User: The target is a helix-turn-helix transcriptional regulator from Eubacteriales.
Target sequence: MISYKPLWKLLIDHNMTKTDLQRAIKCSSNTIGKMTRGETISMKNLIEICELFNCQLSDIAIIENDKKIIEND
Starting binder sequence: MSDMERAIIIVRAMKKSGKLSLKDLEKAKRLLERAVKEENMSEEMQGALQRIKNAFRISDDPEEKAELAFYAIRKFVRKYEEMIANGKSVLNQ

A model of the two together, with the target as the first chain:
């Protein structure tokens, strides 16, 4: 499961709304909606966000693994 | 007790308990709004307050809203404490 919580914190730090983000990277409102719902978006959109903030992919999204890894104890 | 001190107490209680209350976060926001105005805080601190206001509007999910609000409020408090420490350092030199 993907989380965009790092991106939301980054928006806070730059005093930006989600609408400001949409405008800055010129994406659809559907793309913003996908991120809000924790859904995947295109790599192009991810790259544009990273370029906007001069950051890395790990700075805008993390993978939350809620399932236990199948390992021996 | 100042509005700033009251806000810090609220934040510390939530940090210690590990339980976030959106009601308490909204109260902290209101206390910080008053403190910024009453203490005539810098443009930098006014900007930090605006980031708190923005944090409450990023998500409609109560749990996520509380997490983002707490994040912004803690950053405000840290910046305030930094300002105080720098001022104390200057005055004590």
All the structures and binding effects discussed here are computed predictions; none has been measured. Step 1 is N54Q, on the binder's helix 3. What does it do?

Expert: Predicted affinity is lower, so the starting design remains the best design so far. N54 uses its side chain to hydrogen-bond to the backbone of the target's M16. Q54 keeps that bond and also touches the target's N15, but the binder's Y71 loses its contact with the target's I12. Glutamine has the same amide on a longer chain, so the extra length may be what fits poorly here.

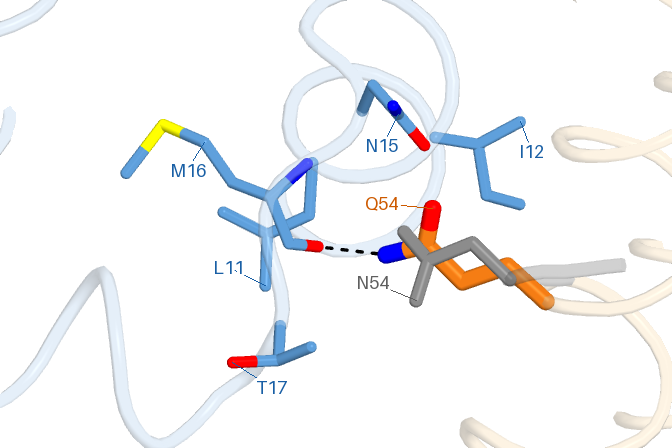
N54Q in close-up, with the old side chain in gray, the new one in orange and the target's L11, I12, N15, M16 and T17 in blue. Only one of the repeated predictions is pictured each time, with dashes for its possible hydrogen bonds; the description keeps to bonds found in a majority of the models.

User: Step 2 makes two edits on helix 3: N54V and A55M. How do they fare together?

Expert: Much lower predicted affinity, and the pair is dropped. Before the edits, N54 bonds to the M16 backbone and the small A55 sits against the target's I12. With both changed, the model no longer places either residue reliably. Valine cannot make asparagine's side-chain hydrogen bond, and methionine is far bulkier than alanine. Either could be the cause, and this step can't separate them.

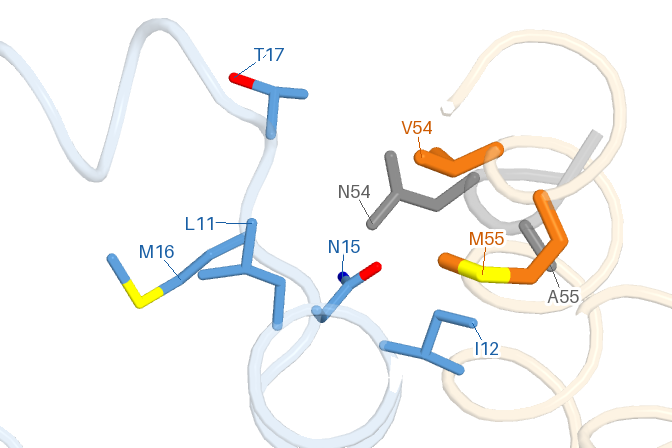
N54V and A55M laid onto the earlier design's pose, near the target's L11, I12, N15, M16 and T17.

User: Step 3 is L68R, on helix 4. Does arginine work there?

Expert: No: predicted affinity is much lower, and L68 stays. That leucine packs against the target's W8 and I12, both hydrophobic. Once it is arginine, the predicted interface is no longer dependable. The likely reason is that a charged side chain is a poor substitute for a greasy one against such a surface, and the target's K5 and K9, also positive, are close by.

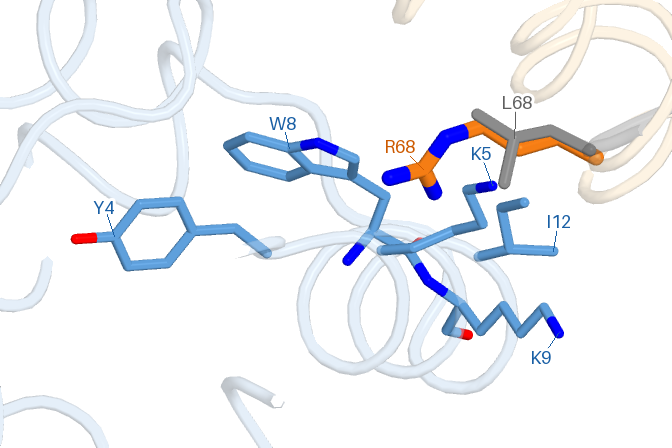
L68R laid onto the earlier design's pose, with the target's Y4, K5, W8, K9 and I12.

User: Step 4 pairs A55M with E64S, which is on helix 4. What happens?

Expert: Predicted affinity is again much lower, and the best design so far is unchanged. A55 rests on the target's I12, while E64 makes only marginal contact with the target's K5 and W8. Neither replacement settles into a trustworthy position. A55M has now been present in two poor results, which makes its bulk a suspect, but it has had a partner each time, so the blame isn't proven.

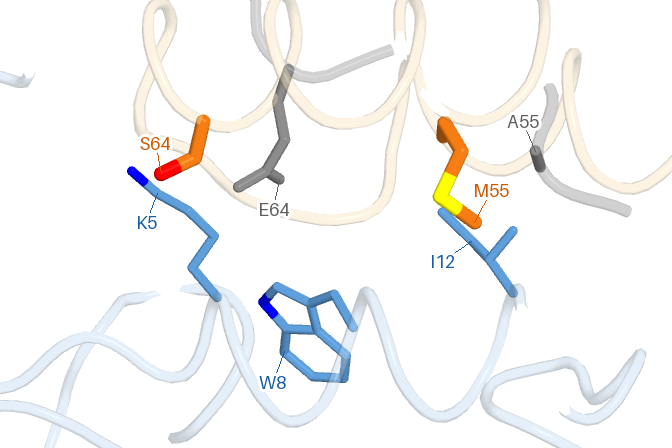
A55M and E64S in close-up, with the target's K5, W8 and I12.

User: Step 5 returns to position 54 with N54F. Is an aromatic ring any use there?

Expert: It isn't; predicted affinity is much lower, so N54 is kept. F54 lies against the target's N15, and the binder's L68 picks up a contact with the target's K9, but the hydrogen bond to the M16 backbone is gone. Phenylalanine's side chain can't form such a bond, and the added contacts don't seem to make up for it.

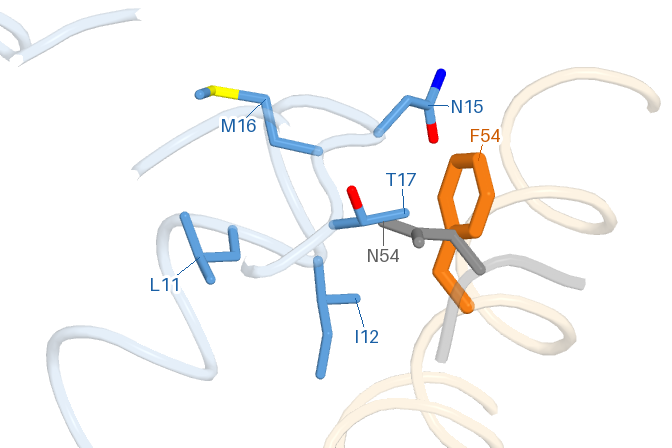
N54F in close-up, with the target's L11, I12, N15, M16 and T17.

User: Step 6 is R51L, also on helix 3. How does it compare?

Expert: With leucine, predicted affinity is lower, and R51 stays. The arginine lies along the target's I12 and D13. The leucine holds on to I12 and gains N15, but loses D13. Since D13 is negatively charged, giving up a positive side chain beside it probably costs more than the new contact returns.

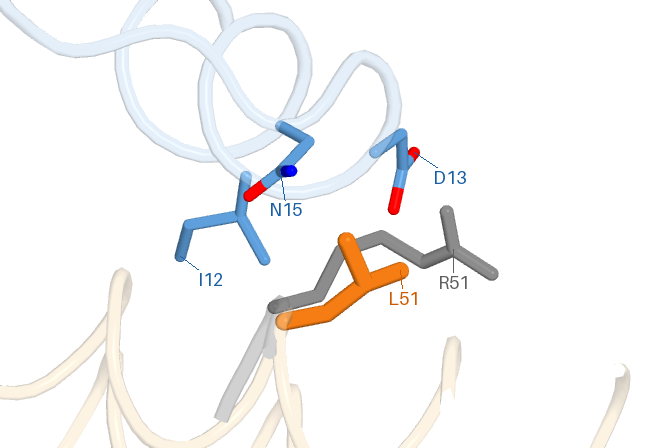
R51L in close-up, with the target's I12, D13 and N15.

User: Step 7 is Y71Q, on helix 4. Can glutamine stand in for tyrosine?

Expert: Not according to the model, which gives a much lower predicted affinity; the edit is not kept. Y71 packs against the target's K9, I12 and D13 and hydrogen-bonds to D13. Q71 is polar too, yet it has no reliable placement. What it lacks is the large aromatic ring, which is probably what fills this spot.

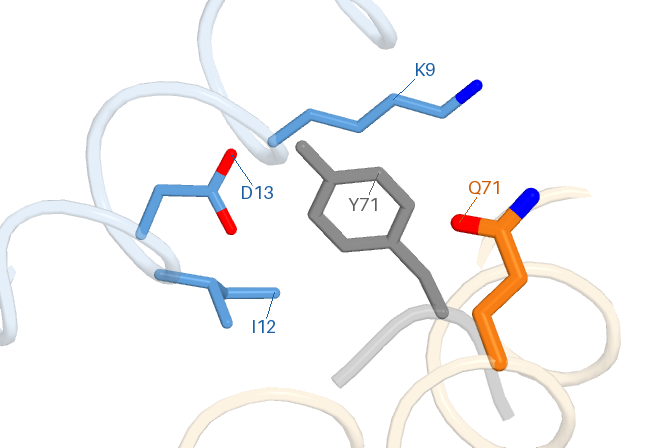
Y71Q in close-up, with the target's K9, I12 and D13.

User: Step 8 is Q50H, on helix 3. Any effect?

Expert: Essentially none: predicted affinity is about the same, and the edit isn't carried forward. Q50 only grazes the target's N15, while H50 packs against it properly. That extra contact brings no visible benefit, so this edge of the interface seems to matter little.

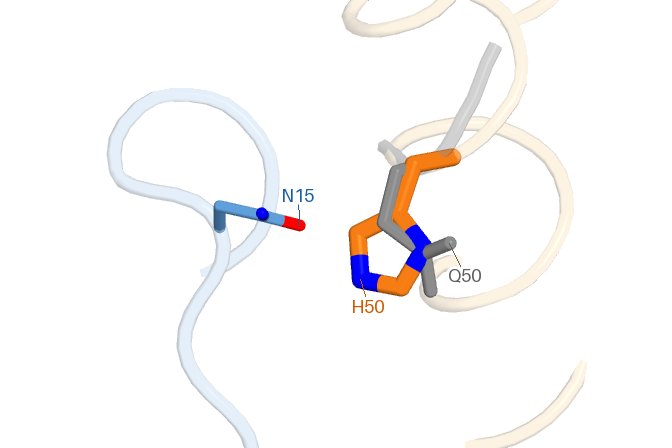
Q50H in close-up, with the target's N15.

User: Step 9 combines Q50A with E64Q. Where does that land?

Expert: Predicted affinity hardly moves, and the best design so far stays as it is. A50 still just reaches the target's N15. Q64 exchanges a faint contact with the target's K5 for an equally faint one with K18, keeping its light touch on W8. Both positions make weak contacts before and after, which fits the flat result.

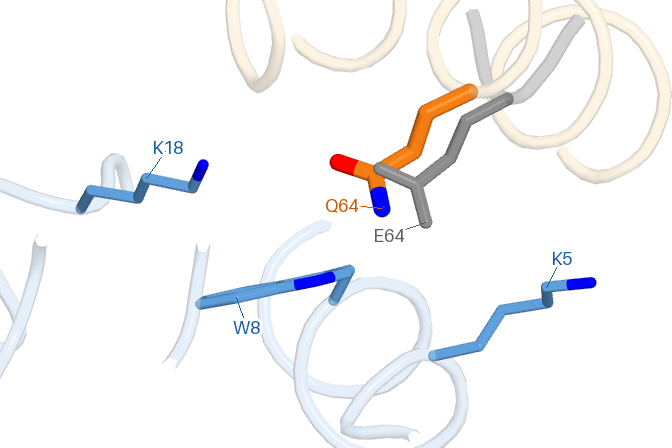
The E64Q edit of this step in close-up, with the target's K5, W8 and K18.

User: Step 10 pairs I58K, on helix 3, with E64M on helix 4. What is the result?

Expert: Predicted affinity is much lower, and neither edit is kept. I58 packs on the target's W8 and I12, and its backbone hydrogen-bonds to the target's K18. After the change, neither K58 nor M64 is placed with any confidence. A lysine facing hydrophobic residues, with the like-charged K18 nearby, is the more obvious problem, though this step alone can't clear E64M.

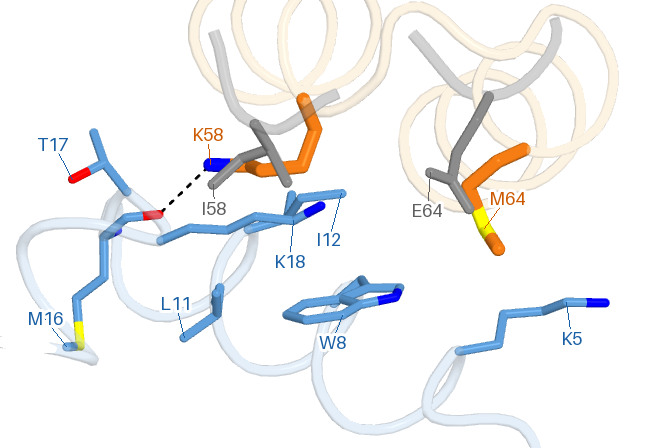
I58K and E64M in close-up, with the target's K5, W8, L11, I12, M16, T17 and K18.

User: Step 11 is Y71E. Does a negative charge do better at that position?

Expert: No, predicted affinity is much lower, and Y71 is retained. The tyrosine's contacts with the target's K9, I12 and D13 have no dependable replacement. Like glutamine before it, glutamate has no ring, and here its negative charge would also sit close to that of D13.

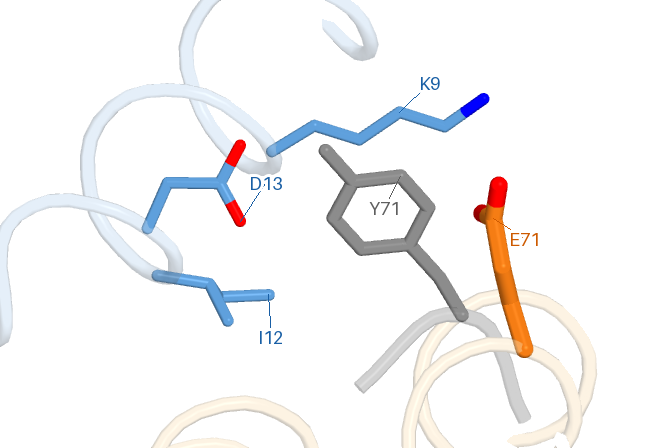
Y71E in close-up, with the target's K9, I12 and D13.

User: Step 12 is I52V, on helix 3. Does it register?

Expert: Barely, if at all: predicted affinity is about the same, and the edit is not adopted. Neither I52 nor V52 has a lasting contact with the target. The swap trims one hydrophobic side chain slightly, away from the interface, so little change is expected.

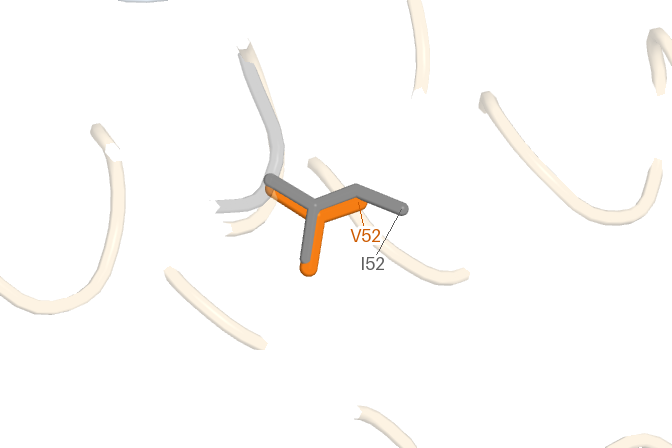
I52V in close-up, with no target residue near enough to be drawn.

User: Step 13 goes back to position 58 with I58M. What does methionine do?

Expert: Predicted affinity is higher, and I58M is carried forward as the new best design so far. M58 still packs on the target's W8, swaps I12 for L11 and K18, and keeps its backbone hydrogen bond to K18. Nearby, the binder's L68 gains K9, and N54 now bonds to the target's N15 instead of the M16 backbone. A longer, flexible hydrophobic chain probably reaches more of this surface than isoleucine can.

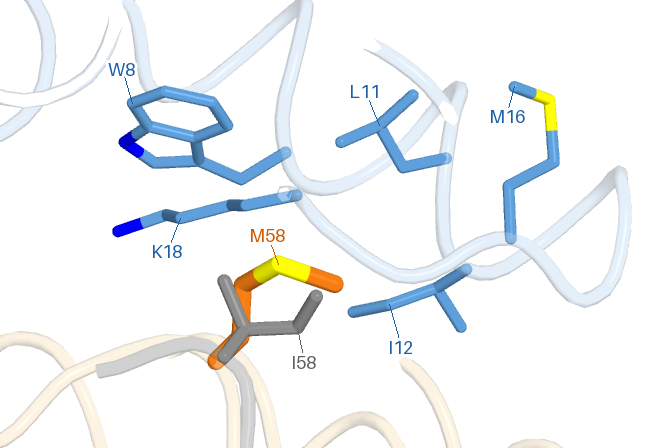
I58M in close-up, with the target's W8, L11, I12, M16 and K18.

User: Step 14 is E64M, this time alone, on the design carrying M58. And now?

Expert: Predicted affinity is higher again, and M64 joins the best design so far. E64 hardly meets the target's K5 and W8, whereas M64 packs on both, at the price of L68's contact with K9. A hydrophobic side chain likely suits the face of W8 better than a charged one. The result also suggests that I58K was the damaging half of step 10, although the surrounding design has changed since.

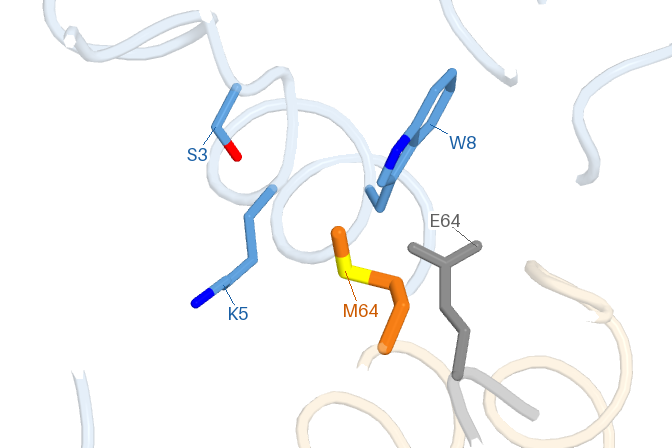
E64M in close-up, with the target's S3, K5 and W8.

User: Step 15 makes two edits, Q50A on helix 3 and M83E on helix 4. What comes of them?

Expert: Predicted affinity is higher, and both edits are carried forward. The contacts don't explain why: A50 grazes the target's N15 just as Q50 does, and position 83 has no steady contact before or after. The one shift is that N54 returns to bonding with the M16 backbone. Q50A came with no gain in step 9, but M83E hasn't been tried alone, so the credit stays shared.

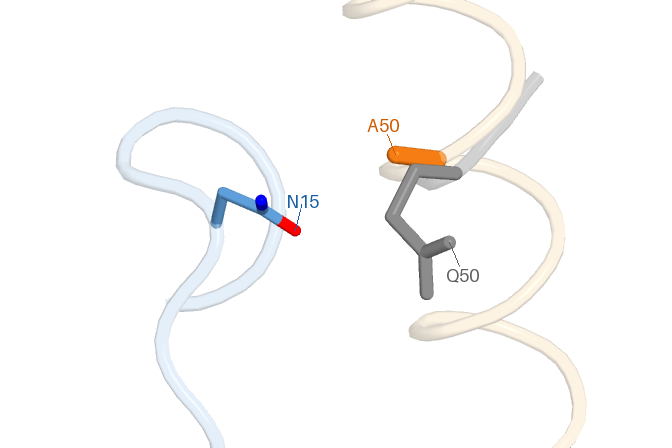
The Q50A edit of this step in close-up, with the target's N15.

User: Step 16 is E67D, on helix 4. Does the shorter acid matter?

Expert: Hardly: predicted affinity is about the same, and E67 stays. Glutamate forms a salt bridge with the target's K5; aspartate forms it too and packs on K5 as well. Both carry the negative charge that pairs with lysine, which may be what counts here.

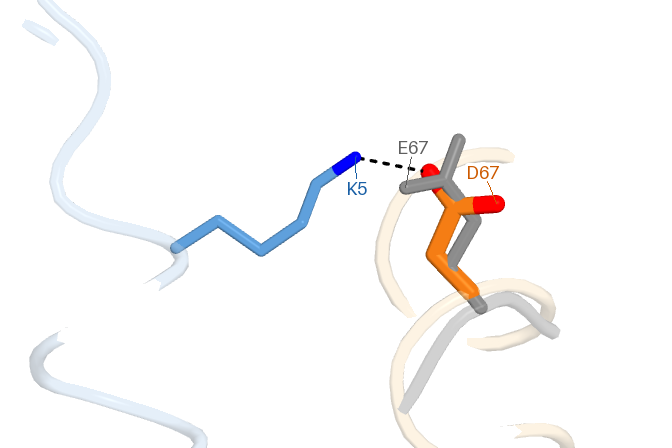
E67D in close-up, with the target's K5.

User: Step 17 pairs A55G with M58I, which restores the original isoleucine. How does that go?

Expert: Predicted affinity is lower, and both edits are rejected. G55 makes only slight contact with the target's I12, where A55 packs on it. I58 still touches W8 and L11 and keeps the backbone bond to K18, but loses its packing on K18. Both changes remove hydrophobic side-chain contact, and their shares can't be told apart.

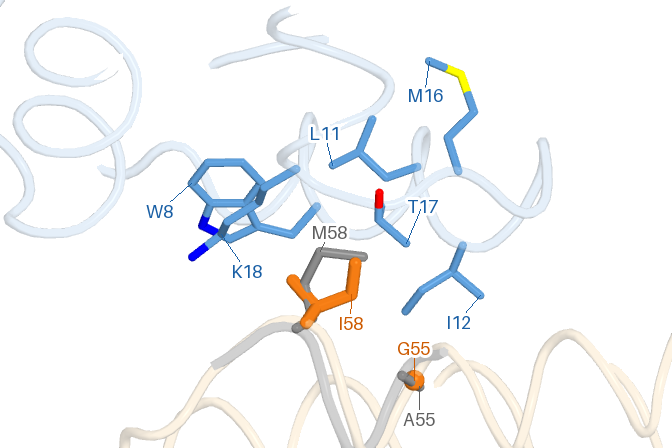
A55G and M58I in close-up, with the target's W8, L11, I12, M16, T17 and K18.

User: That was the last edit. Which design comes out on top?

Expert: The one from step 15, which carries Q50A, I58M, E64M and M83E. Its predicted affinity is much higher than the starting design's, and its interface is modelled with confidence.
Final binder sequence: MSDMERAIIIVRAMKKSGKLSLKDLEKAKRLLERAVKEENMSEEMQGALARIKNAFRMSDDPEMKAELAFYAIRKFVRKYEEEIANGKSVLNQ

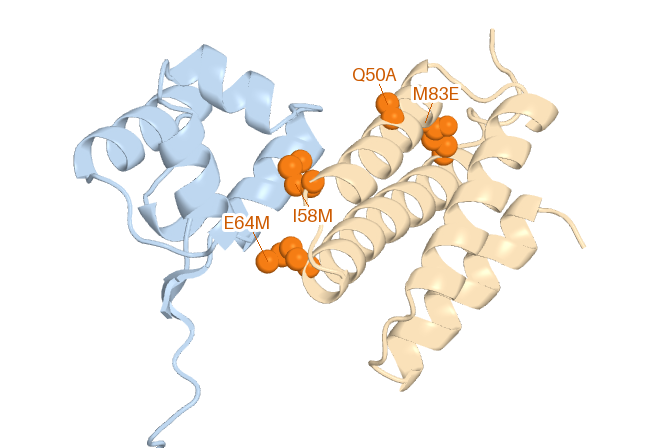
The whole final complex, with the target in pale blue, the binder in pale orange and the side chains that differ from the start as orange spheres.

User: So what does this target want from a binder?

Expert: The predictions favor a hydrophobic center with polar and charged contacts around it. Helices 3 and 4 of the binder carry the interface. At 58, 64 and 68, hydrophobic side chains suit the surface around the target's W8, I12 and L11: methionine does best at 58 and 64, and leucine holds 68. Arginine at 68 is strongly disfavored, and lysine at 58 probably is too, though it was tried only alongside E64M.

Position 71 calls for tyrosine, whose ring and hydrogen bond to the target's D13 neither glutamine nor glutamate replaces. R51 and K75 put positive charge by D13; leucine at 51 is worse, while K75 was never varied. An acid at 67 pairs with K5, and either length serves.

Position 54 favors asparagine, as every replacement tried there scores lower, even the glutamine that keeps the hydrogen bond. Position 55 seems to want a small alanine, since methionine and glycine both appear in weaker designs, but always with a second edit. Position 50 tolerates change, and the benefit seen with Q50A and M83E together remains unexplained.